# Mutating a nanobody against the RCK domain of MG323

The target is the RCK C-terminal domain of MG323, an uncharacterized protein from Mycoplasma genitalium.

Target sequence: HGLENEIINLGNEIIFIRSAVNNKAFFNKRLEEINFRQNTDANIISIMRSNKTVVFPLGPNTEIQPGDIITAVCQQKSLNKYLNYINP

Starting nanobody: QVQLVESGGGLVQAGGSLRLSCAASESGFIILLMGWFRQAPGPEREFVATIVTDDGRTYYRNSVKGRFTISRDNAKNTVYLQMNNMKPEDTAVYYCAAFALGRAPPDKVAVYWGQGTQVTVSS

Predicted complex (target, then binder):
């Protein structure tokens, strides 16, 4: 998988992205442990589990799991940081 | 369905202020992000500001930073755009937008638009 890089440009400055999570270092880690925003300047908004259940709103104790698809928003300049972090 | 109703548009003199409101109602959807876009005469709607409905993180078009503030009433599913120090180039139809995910199935993010509200800044 990894086909879920759905990108919506918000006026060519802000990007709304859905991505499969392939970075195994994230599996079973809490969002607080991952420091996603600090490392990417992207904000994770929601998670869809492999069983199609949507986790929203998110908390710091929410865990990333194998098979998750995340929805995130970032500035255009942060897109490569985001992509490299979620799928190294 | 997601339905969006804008209000607060009108005529203002340059340097003045207006506050736009957008009330959202939804059935069967999760609204992830809301925002404002505007359209002057021309082919495309221009991004103005967005807010993430979960944590309130905001994003702005550079030309409005410091003049416009987007905010959200957590209890009412309503977003606001406070527009200060307005300029003639801010004249446009302003559209509220919602980026939402269906609960069953949550396959794609869909964009929903309001009807638009006219904002006119006179010099």
């Amino acid at each position: 998988h990894g086909l879920e890089n759905e990108i919506i440009n918000l006026g060519n400055e802000i990007i709304f992205i859905r991505s499969a999570v392939n970075n195994k270092a994230f599996f079973n880690k809490r969002l607080e442990e991952i420091n996603f925003r600090q490392n990417t300047d992207a904000n994770i908004i929601s998670i869809m589990r492999s069983n199609k259940t949507v986790v929203f709103p998110l908390g710091p104790n929410t865990e990333i799991q194998p098979g998750d698809i995340i929805t995130a928003v970032c500035q255009q300049k942060s897109l490569n940081k985001y992509l490299n972090y979620i799928n190294p | 369905q997601v339905q969006l109703v804008e209000s607060g548009g009108g005529l203002v003199q340059a340097g003045g202020s207006l506050r736009l409101s957008c009330a959202a109602s939804e059935s069967g959807f999760i609204i992830l992000l809301m925002g404002w876009f505007r359209q002057a005469p021309g082919p495309e709607r221009e991004f103005v500001a967005t807010i993430v409905t979960d944590d309130g993180r905001t994003y702005y078009r550079n030309s409005v930073k410091g003049r416009f503030t987007i905010s959200r009433d957590n209890a009412k599913n309503t977003v606001y755009l406070q527009m200060n120090n307005m300029k003639p180039e801010d004249t446009a139809v302003y559209y509220c937008a919602a980026f939402a995910l269906g609960r069953a199935p949550p396959d794609k993010v869909a964009v929903y638009w309001g009807q638009g509200t006219q904002v006119t800044v006179s010099s």

The site is mostly beta strands and loops. Target residues Leu10, Ile14, Phe16, Ile45, Val54, Phe56 and Val73 offer hydrophobic surface, while Arg18, Arg37 and Asn43 supply polar groups. The nanobody meets them with all three CDR loops and part of its framework. Numbering is sequential along each chain, rather than by an antibody scheme.

All structures and outcomes here are computed predictions, untested by experiment. Each mutant is compared with its parent, the best design so far.

1. The first mutation is leucine 101 to glycine in CDR3, where the leucine rests against target Val54. It is predicted to weaken binding, and the starting design remains the parent. No reliable pose emerges, so the cause is uncertain, though glycine both removes hydrophobic surface and may loosen the loop.

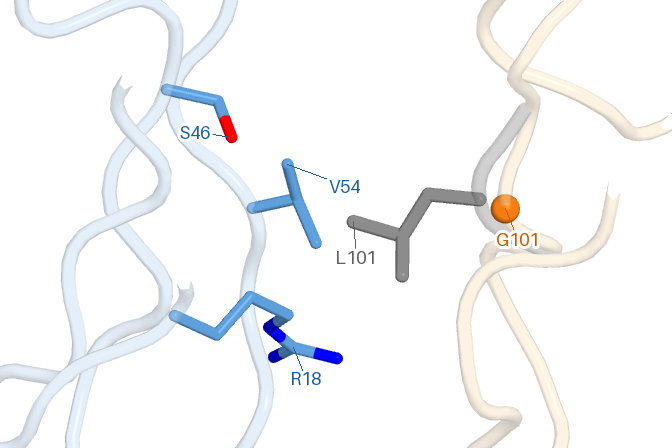
Leucine 101 to glycine, overlaid on the parent's pose, with the old side chain gray, the new residue orange and target Arg18, Ser46 and Val54 blue. These views use one predicted model apiece and draw its polar contacts as dashes; only those that persist from model to model count as bonds in the text.

2. Next comes aspartate 107 to tyrosine in CDR3, at a position whose backbone hydrogen bonds to target Arg18. Predicted binding is essentially unchanged, and the aspartate stays. Tyrosine keeps the backbone bond and reaches target Met48 and Lys52, but binder Pro106 loses those same partners, suggesting an even trade.

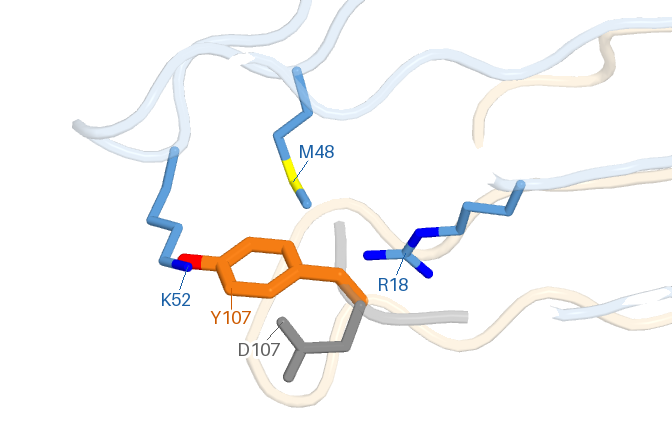
Aspartate 107 to tyrosine, near target Arg18, Met48 and Lys52.

3. Two CDR2 mutations arrive together: aspartate 54 to histidine and aspartate 55 to asparagine. The first aspartate touches target Phe56 and Pro57 and hydrogen bonds to the Leu58 backbone; the second forms a salt bridge with target Arg37 and a hydrogen bond with Asn43. The pair is predicted to strengthen binding and is carried forward. Histidine gives up the backbone bond but adds target Ile45, while asparagine keeps only the Asn43 bond. Burying less charge beside a hydrophobic patch may outweigh the lost salt bridge, though neither mutation can be credited alone.

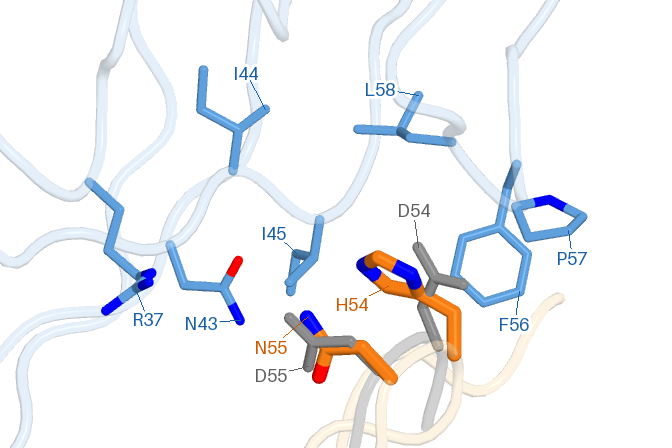
Aspartate 54 to histidine and aspartate 55 to asparagine, near target Arg37, Asn43, Ile45 and Phe56.

4. This mutant combines leucine 33 to alanine in CDR1 with tyrosine 59 to lysine in CDR2. The leucine contacts target Phe16 and Val73, and the tyrosine covers Ile14 and Val73. Together they are predicted to diminish binding, so both are dropped. Alanine still reaches Phe16 and lysine Ile14, but neither touches Val73. Uncovering that hydrophobic target residue is a plausible cost.

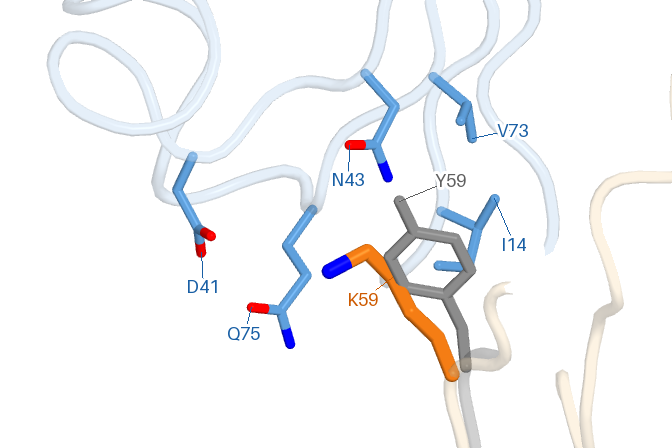
Tyrosine 59 to lysine, near target Ile14, Asn43 and Val73.

5. Histidine 54 to asparagine replaces the CDR2 ring lying against target Ile45, Phe56 and Pro57. Binding is predicted to hold steady, and the parent keeps histidine. Asparagine retains Phe56 and Pro57 without Ile45, which suggests that the ring's extra contact contributes little.

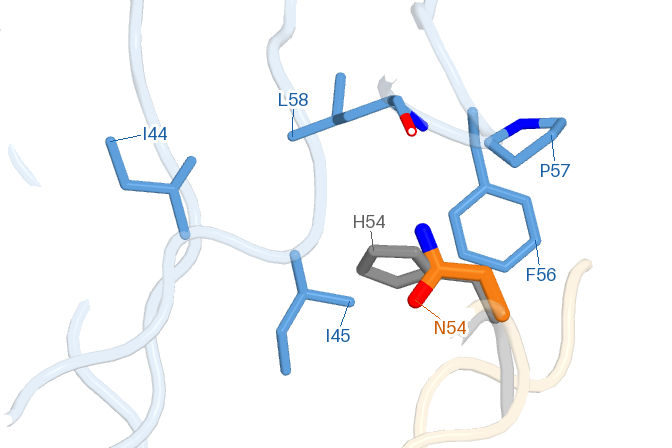
Histidine 54 to asparagine, beside target Ile45, Phe56 and Pro57.

6. In CDR3, phenylalanine 99 to valine shrinks a side chain that meets target Leu10 and Phe16. The prediction shows little difference in binding, and the parent stands. Valine touches only Phe16, while binder Phe37 gains target Gly11 and binder Glu44 hydrogen bonds to target Asn12. These framework gains may offset losses in the loops.

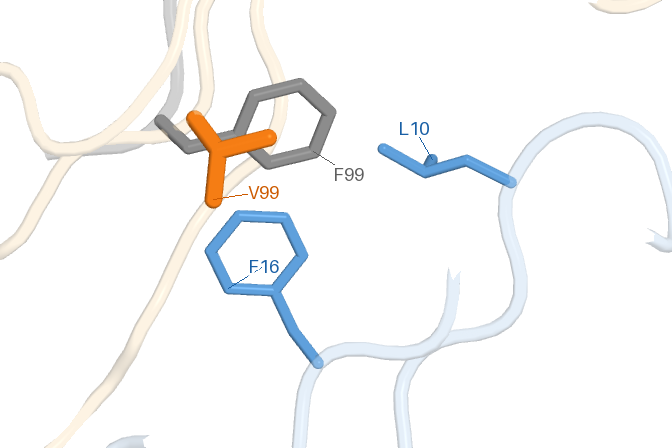
Phenylalanine 99 to valine, with target Leu10 and Phe16.

7. Arginine 57 to glycine removes a CDR2 side chain that lies against target Asn43 and the similarly charged Arg37. This is predicted to boost binding, and the mutant becomes the parent. Glycine hardly contacts either residue, but binder His54 and Tyr59 gain hydrogen bonds to the target backbone at Ile44 and Asp41, respectively. Losing bulk and repulsion probably lets CDR2 settle closer, even as binder Pro106 gives up contacts.

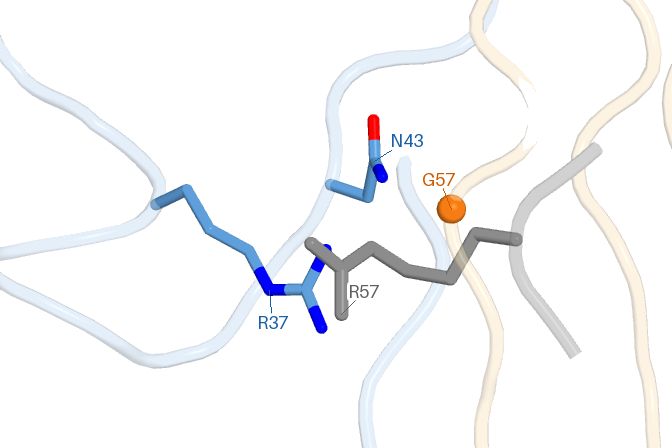
Arginine 57 to glycine, facing target Arg37 and Asn43.

8. Also in CDR2, valine 52 to arginine changes a residue tucked against target Asn43 and Ile45. The mutation is predicted to weaken binding sharply and is discarded. The nanobody cannot be placed with confidence. A long, positive side chain may simply not fit this spot, particularly with target Arg37 nearby.

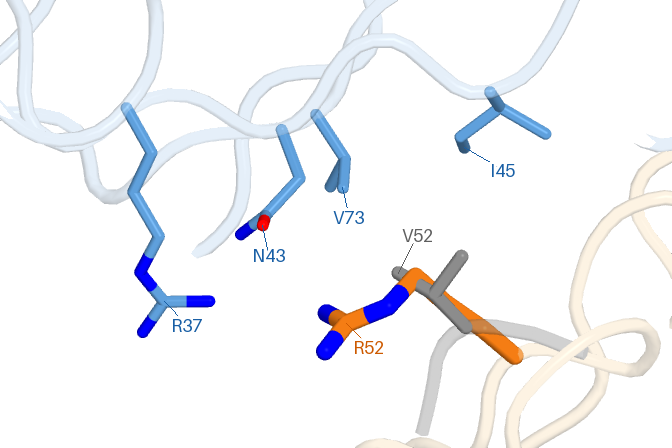
Valine 52 to arginine, near target Arg37, Asn43 and Ile45.

9. This mutant carries leucine 32 to lysine in CDR1, plus phenylalanine 99 to valine and valine 109 to leucine in CDR3. On the target, the old leucine touches Ile45 and Phe56, the phenylalanine Leu10 and Phe16, and the valine Phe16. The trio is predicted to strengthen binding greatly, and all three are kept. Lysine lies along target Ile45 and hydrogen bonds to its backbone, binder Val99 holds Phe16, and binder Leu109 and Val111 reach target Ile8. The mutation at 99 was neutral alone, so the gain probably involves the other two or the combination.

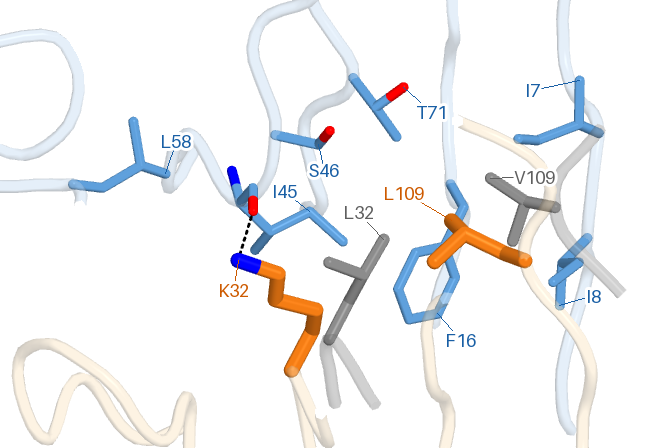
Valine 109 to leucine and leucine 32 to lysine, with target Ile8, Phe16 and Ile45.

10. Leucine 33 to alanine now appears by itself, trimming the CDR1 contact with target Phe16 and Val73. Predicted binding stays about level, and leucine is retained. Alanine loses Val73, while binder Phe37 and Thr50 pick up target Ile14, perhaps in compensation. This points to the tyrosine replacement as the likelier problem in mutant 4, although the parent has since changed.

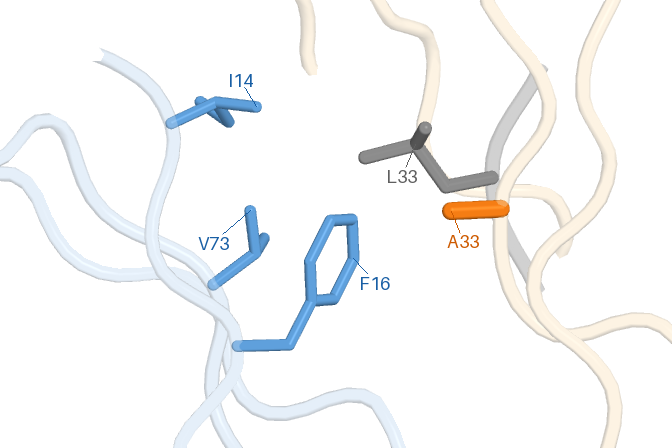
Leucine 33 to alanine, near target Ile14, Phe16 and Val73.

11. Threonine 50 to isoleucine in CDR2 is paired with leucine 109 to tryptophan in CDR3. The threonine only grazes target Ile14, and the leucine sits on Ile8. No clear change in binding is predicted, so neither is adopted. Isoleucine now presses on Ile14, and tryptophan contacts target Ile7, Ile45, Ser46 and Thr71. Binder Tyr59, however, trades target Ile14 and Val73 for more polar neighbors, possibly canceling the benefit.

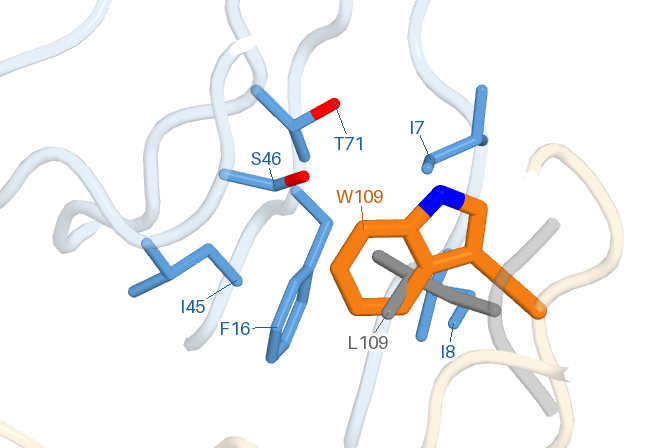
Leucine 109 to tryptophan, among target Ile7, Ile8, Ile45, Ser46 and Thr71.

12. Here glycine 57 to glutamate and threonine 58 to glutamate in CDR2 join proline 106 to tyrosine in CDR3. All three old residues merely skim the target, the first two near Arg37 and the proline near Met48, Lys52 and Val54. The set is predicted to diminish binding severely and is rejected. Binder Glu57 forms a salt bridge with target Arg37 and a hydrogen bond with Asn43, the other glutamate finds no steady partner, and tyrosine meets target Val54. Yet the backbone bonds to target Ile44 and Asp41 disappear, and they may matter more than the new contacts.

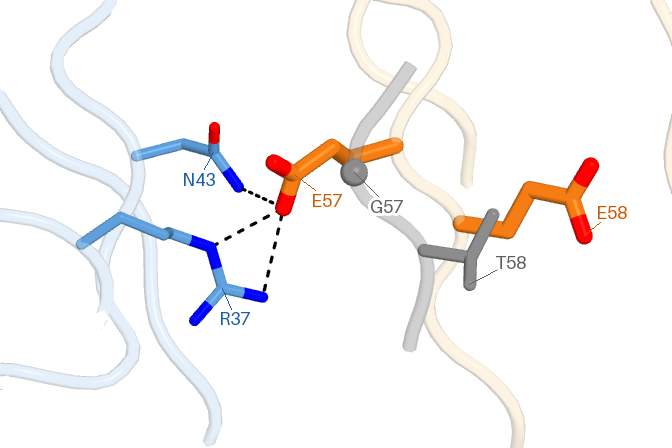
Glycine 57 to glutamate and threonine 58 to glutamate, near target Arg37 and Asn43.

13. Each CDR takes one mutation: leucine 33 to asparagine, tyrosine 59 to tryptophan and leucine 101 to methionine. Binder Leu33 touches target Phe16 and Val73, while binder Leu101 brushes Ser46 and Val54. The tyrosine lies across target Ile14, Val73, Cys74 and Gln75, hydrogen bonding to Asn43 and the backbones of Asp41 and Val73. This combination is predicted to weaken binding drastically, leaving the parent in place. Without a trustworthy pose, blame is hard to assign, but tryptophan is larger and lacks the hydroxyl that probably supports that network.

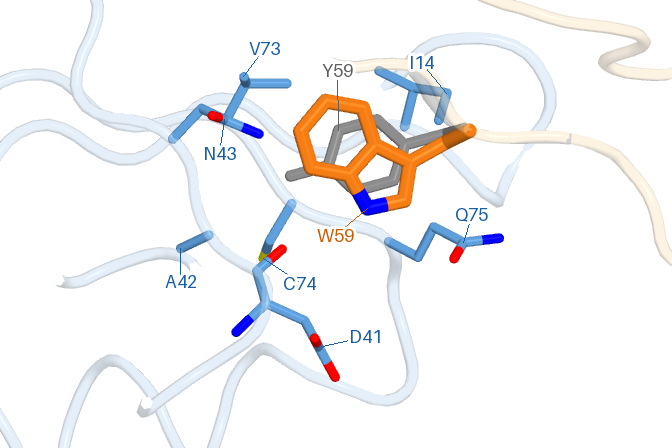
Tyrosine 59 to tryptophan, overlaid on the parent's pose, with target Ile14, Asp41, Asn43 and Val73.

14. Isoleucine 30 to valine and leucine 33 to valine in CDR1 accompany valine 52 to tryptophan in CDR2. Their target partners are Phe56 for the isoleucine, Phe16 and Val73 for the leucine, and Asn43 for the valine. Binding is predicted to weaken greatly, and none is kept. No dependable pose results. Crowding at binder position 52 would agree with the arginine result, though the shorter CDR1 side chains could contribute.

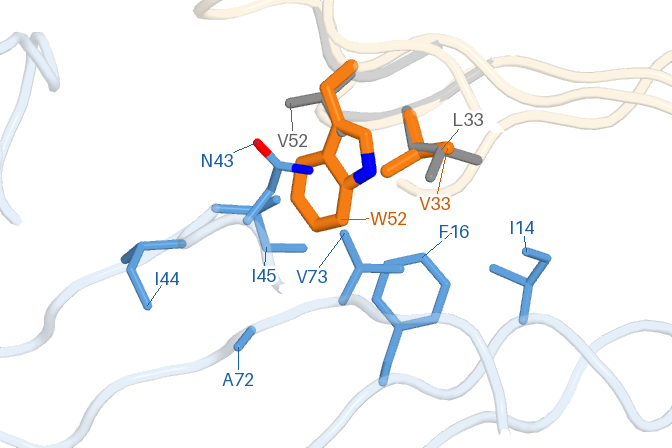
Valine 52 to tryptophan and leucine 33 to valine, overlaid on the parent's pose, near target Phe16, Asn43 and Val73.

15. This mutant combines threonine 50 to tyrosine, glycine 57 to glutamate and leucine 109 to serine. In CDR2, the threonine lightly touches target Ile14 and the glycine Arg37 and Asn43; in CDR3, the leucine contacts target Ile8. The mutations are predicted to diminish binding steeply and are dropped. Tyrosine reaches target Ile14 and Val73, glutamate pairs with Arg37, and serine meets Phe16. The whole nanobody shifts, however, and its Lys32, Asn55 and Tyr59 lose hydrogen bonds that new ones apparently cannot replace.

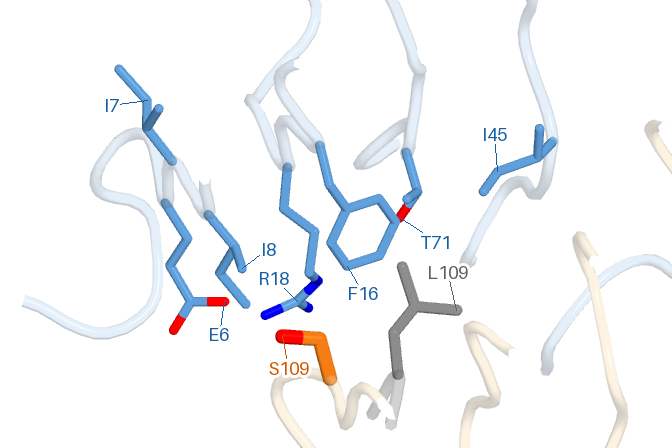
Leucine 109 to serine, near target Ile8, Phe16 and Arg18.

16. Aspartate 107 to valine removes a CDR3 side chain that now forms a salt bridge with target Arg18 and touches Met48. Binding is expected to stay much the same, so the parent is unchanged. Valine contacts target Val54 instead. As tyrosine was also tolerated, the charge here seems dispensable.

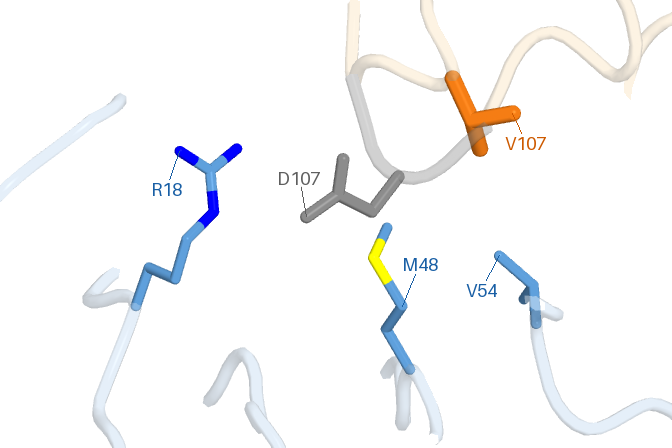
Aspartate 107 to valine, with target Arg18, Met48 and Val54.

17. Glycine 57 to valine adds a branched, uncharged side chain where CDR2 scarcely meets target Arg37 and Asn43. It is predicted to weaken binding, and glycine stays. Valine contacts both residues, but binder His54 loses its bond to the target Ile44 backbone, and binder Val52 leaves Asn43. Bulk alone appears enough to unseat the loop.

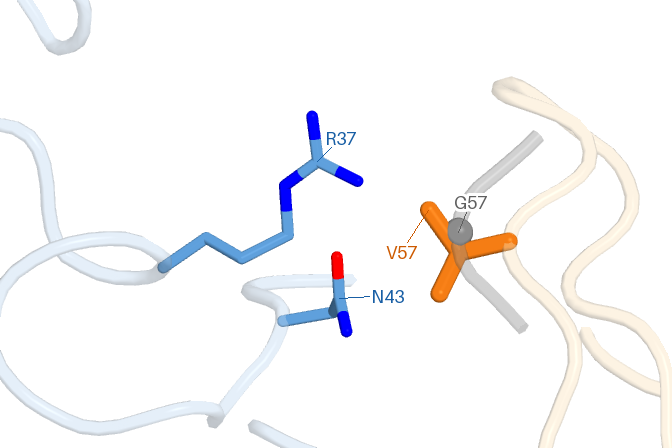
Glycine 57 to valine, beside target Arg37 and Asn43.

18. Glycine 57 to arginine restores the starting residue at that same light contact with target Arg37 and Asn43. The reversion is predicted to diminish binding strongly and is not kept. Arginine presses on both, while binder Ile30, Leu33 and Val52 lose contacts. The larger penalty than valine's plausibly reflects greater size plus repulsion from Arg37.

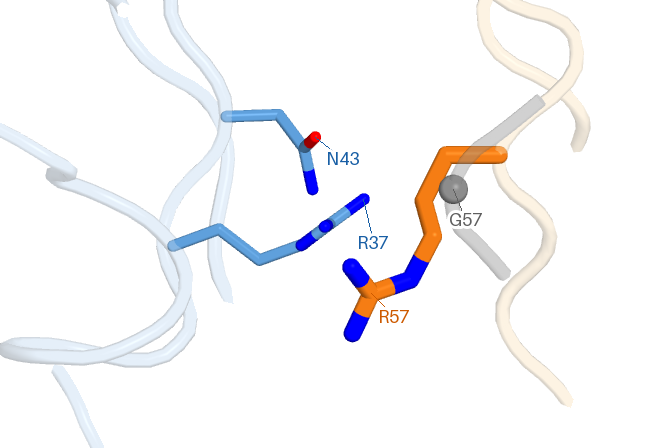
Glycine 57 to arginine, facing target Arg37 and Asn43.

19. Lysine 32 to methionine in CDR1 comes with leucine 101 to tyrosine in CDR3. The lysine touches target Ile45 and bonds to its backbone, while the leucine only grazes Ser46 and Val54. The pair is predicted to weaken binding greatly, and the parent stands. Methionine contacts target Ile45 and Phe56, and tyrosine rests on Val54. Methionine cannot donate lysine's hydrogen bond, which may explain the loss, but the tyrosine's role is not isolated.

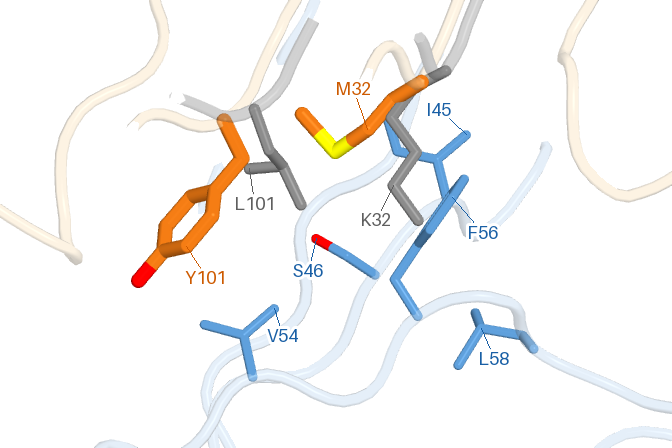
Lysine 32 to methionine and leucine 101 to tyrosine, near target Ile45, Val54 and Phe56.

The best design overall is mutant 9, predicted to bind far more strongly than the start, with a confidently modeled interface. It carries leucine 32 to lysine, aspartate 54 to histidine, aspartate 55 to asparagine, arginine 57 to glycine, phenylalanine 99 to valine and valine 109 to leucine.

Final nanobody: QVQLVESGGGLVQAGGSLRLSCAASESGFIIKLMGWFRQAPGPEREFVATIVTHNGGTYYRNSVKGRFTISRDNAKNTVYLQMNNMKPEDTAVYYCAAVALGRAPPDKLAVYWGQGTQVTVSS

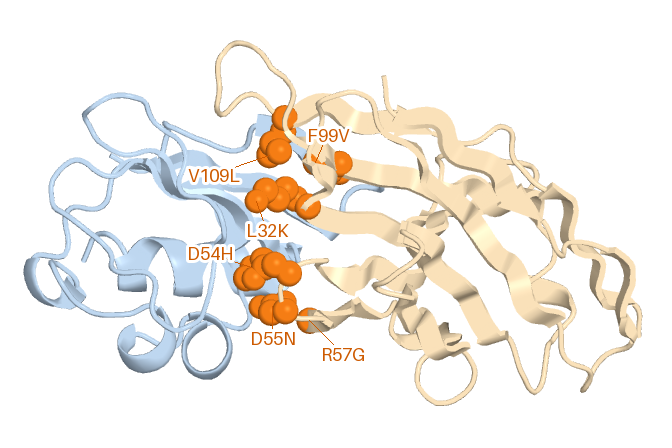
The final complex, with the target pale blue, the binder pale orange and side chains that differ from the start as orange spheres.

For this target, the predictions favor hydrophobic coverage of the strands combined with hydrogen bonds to exposed backbone. On the binder, that means a tyrosine at 59 to cover target Ile14 and Val73 while bonding to Asp41 and Asn43, and a lysine at 32 to reach the target Ile45 backbone. Neutral polar residues suit binder positions 54 and 55, and a leucine at 109 reaches target Ile8. These preferences come mostly from combined mutations, so individual credit is uncertain. Binder Ile30, Phe37, Phe47 and Val111 extend the hydrophobic face, while positions 33, 99 and 107 tolerate some change.

The clearest preferences are for glycine at binder position 57 and a compact residue such as valine at 52. The predictions argue against bulk at either, against positive charge beside target Arg37, and against gaining a salt bridge or extra packing at the expense of hydrogen bonds to the target's backbone.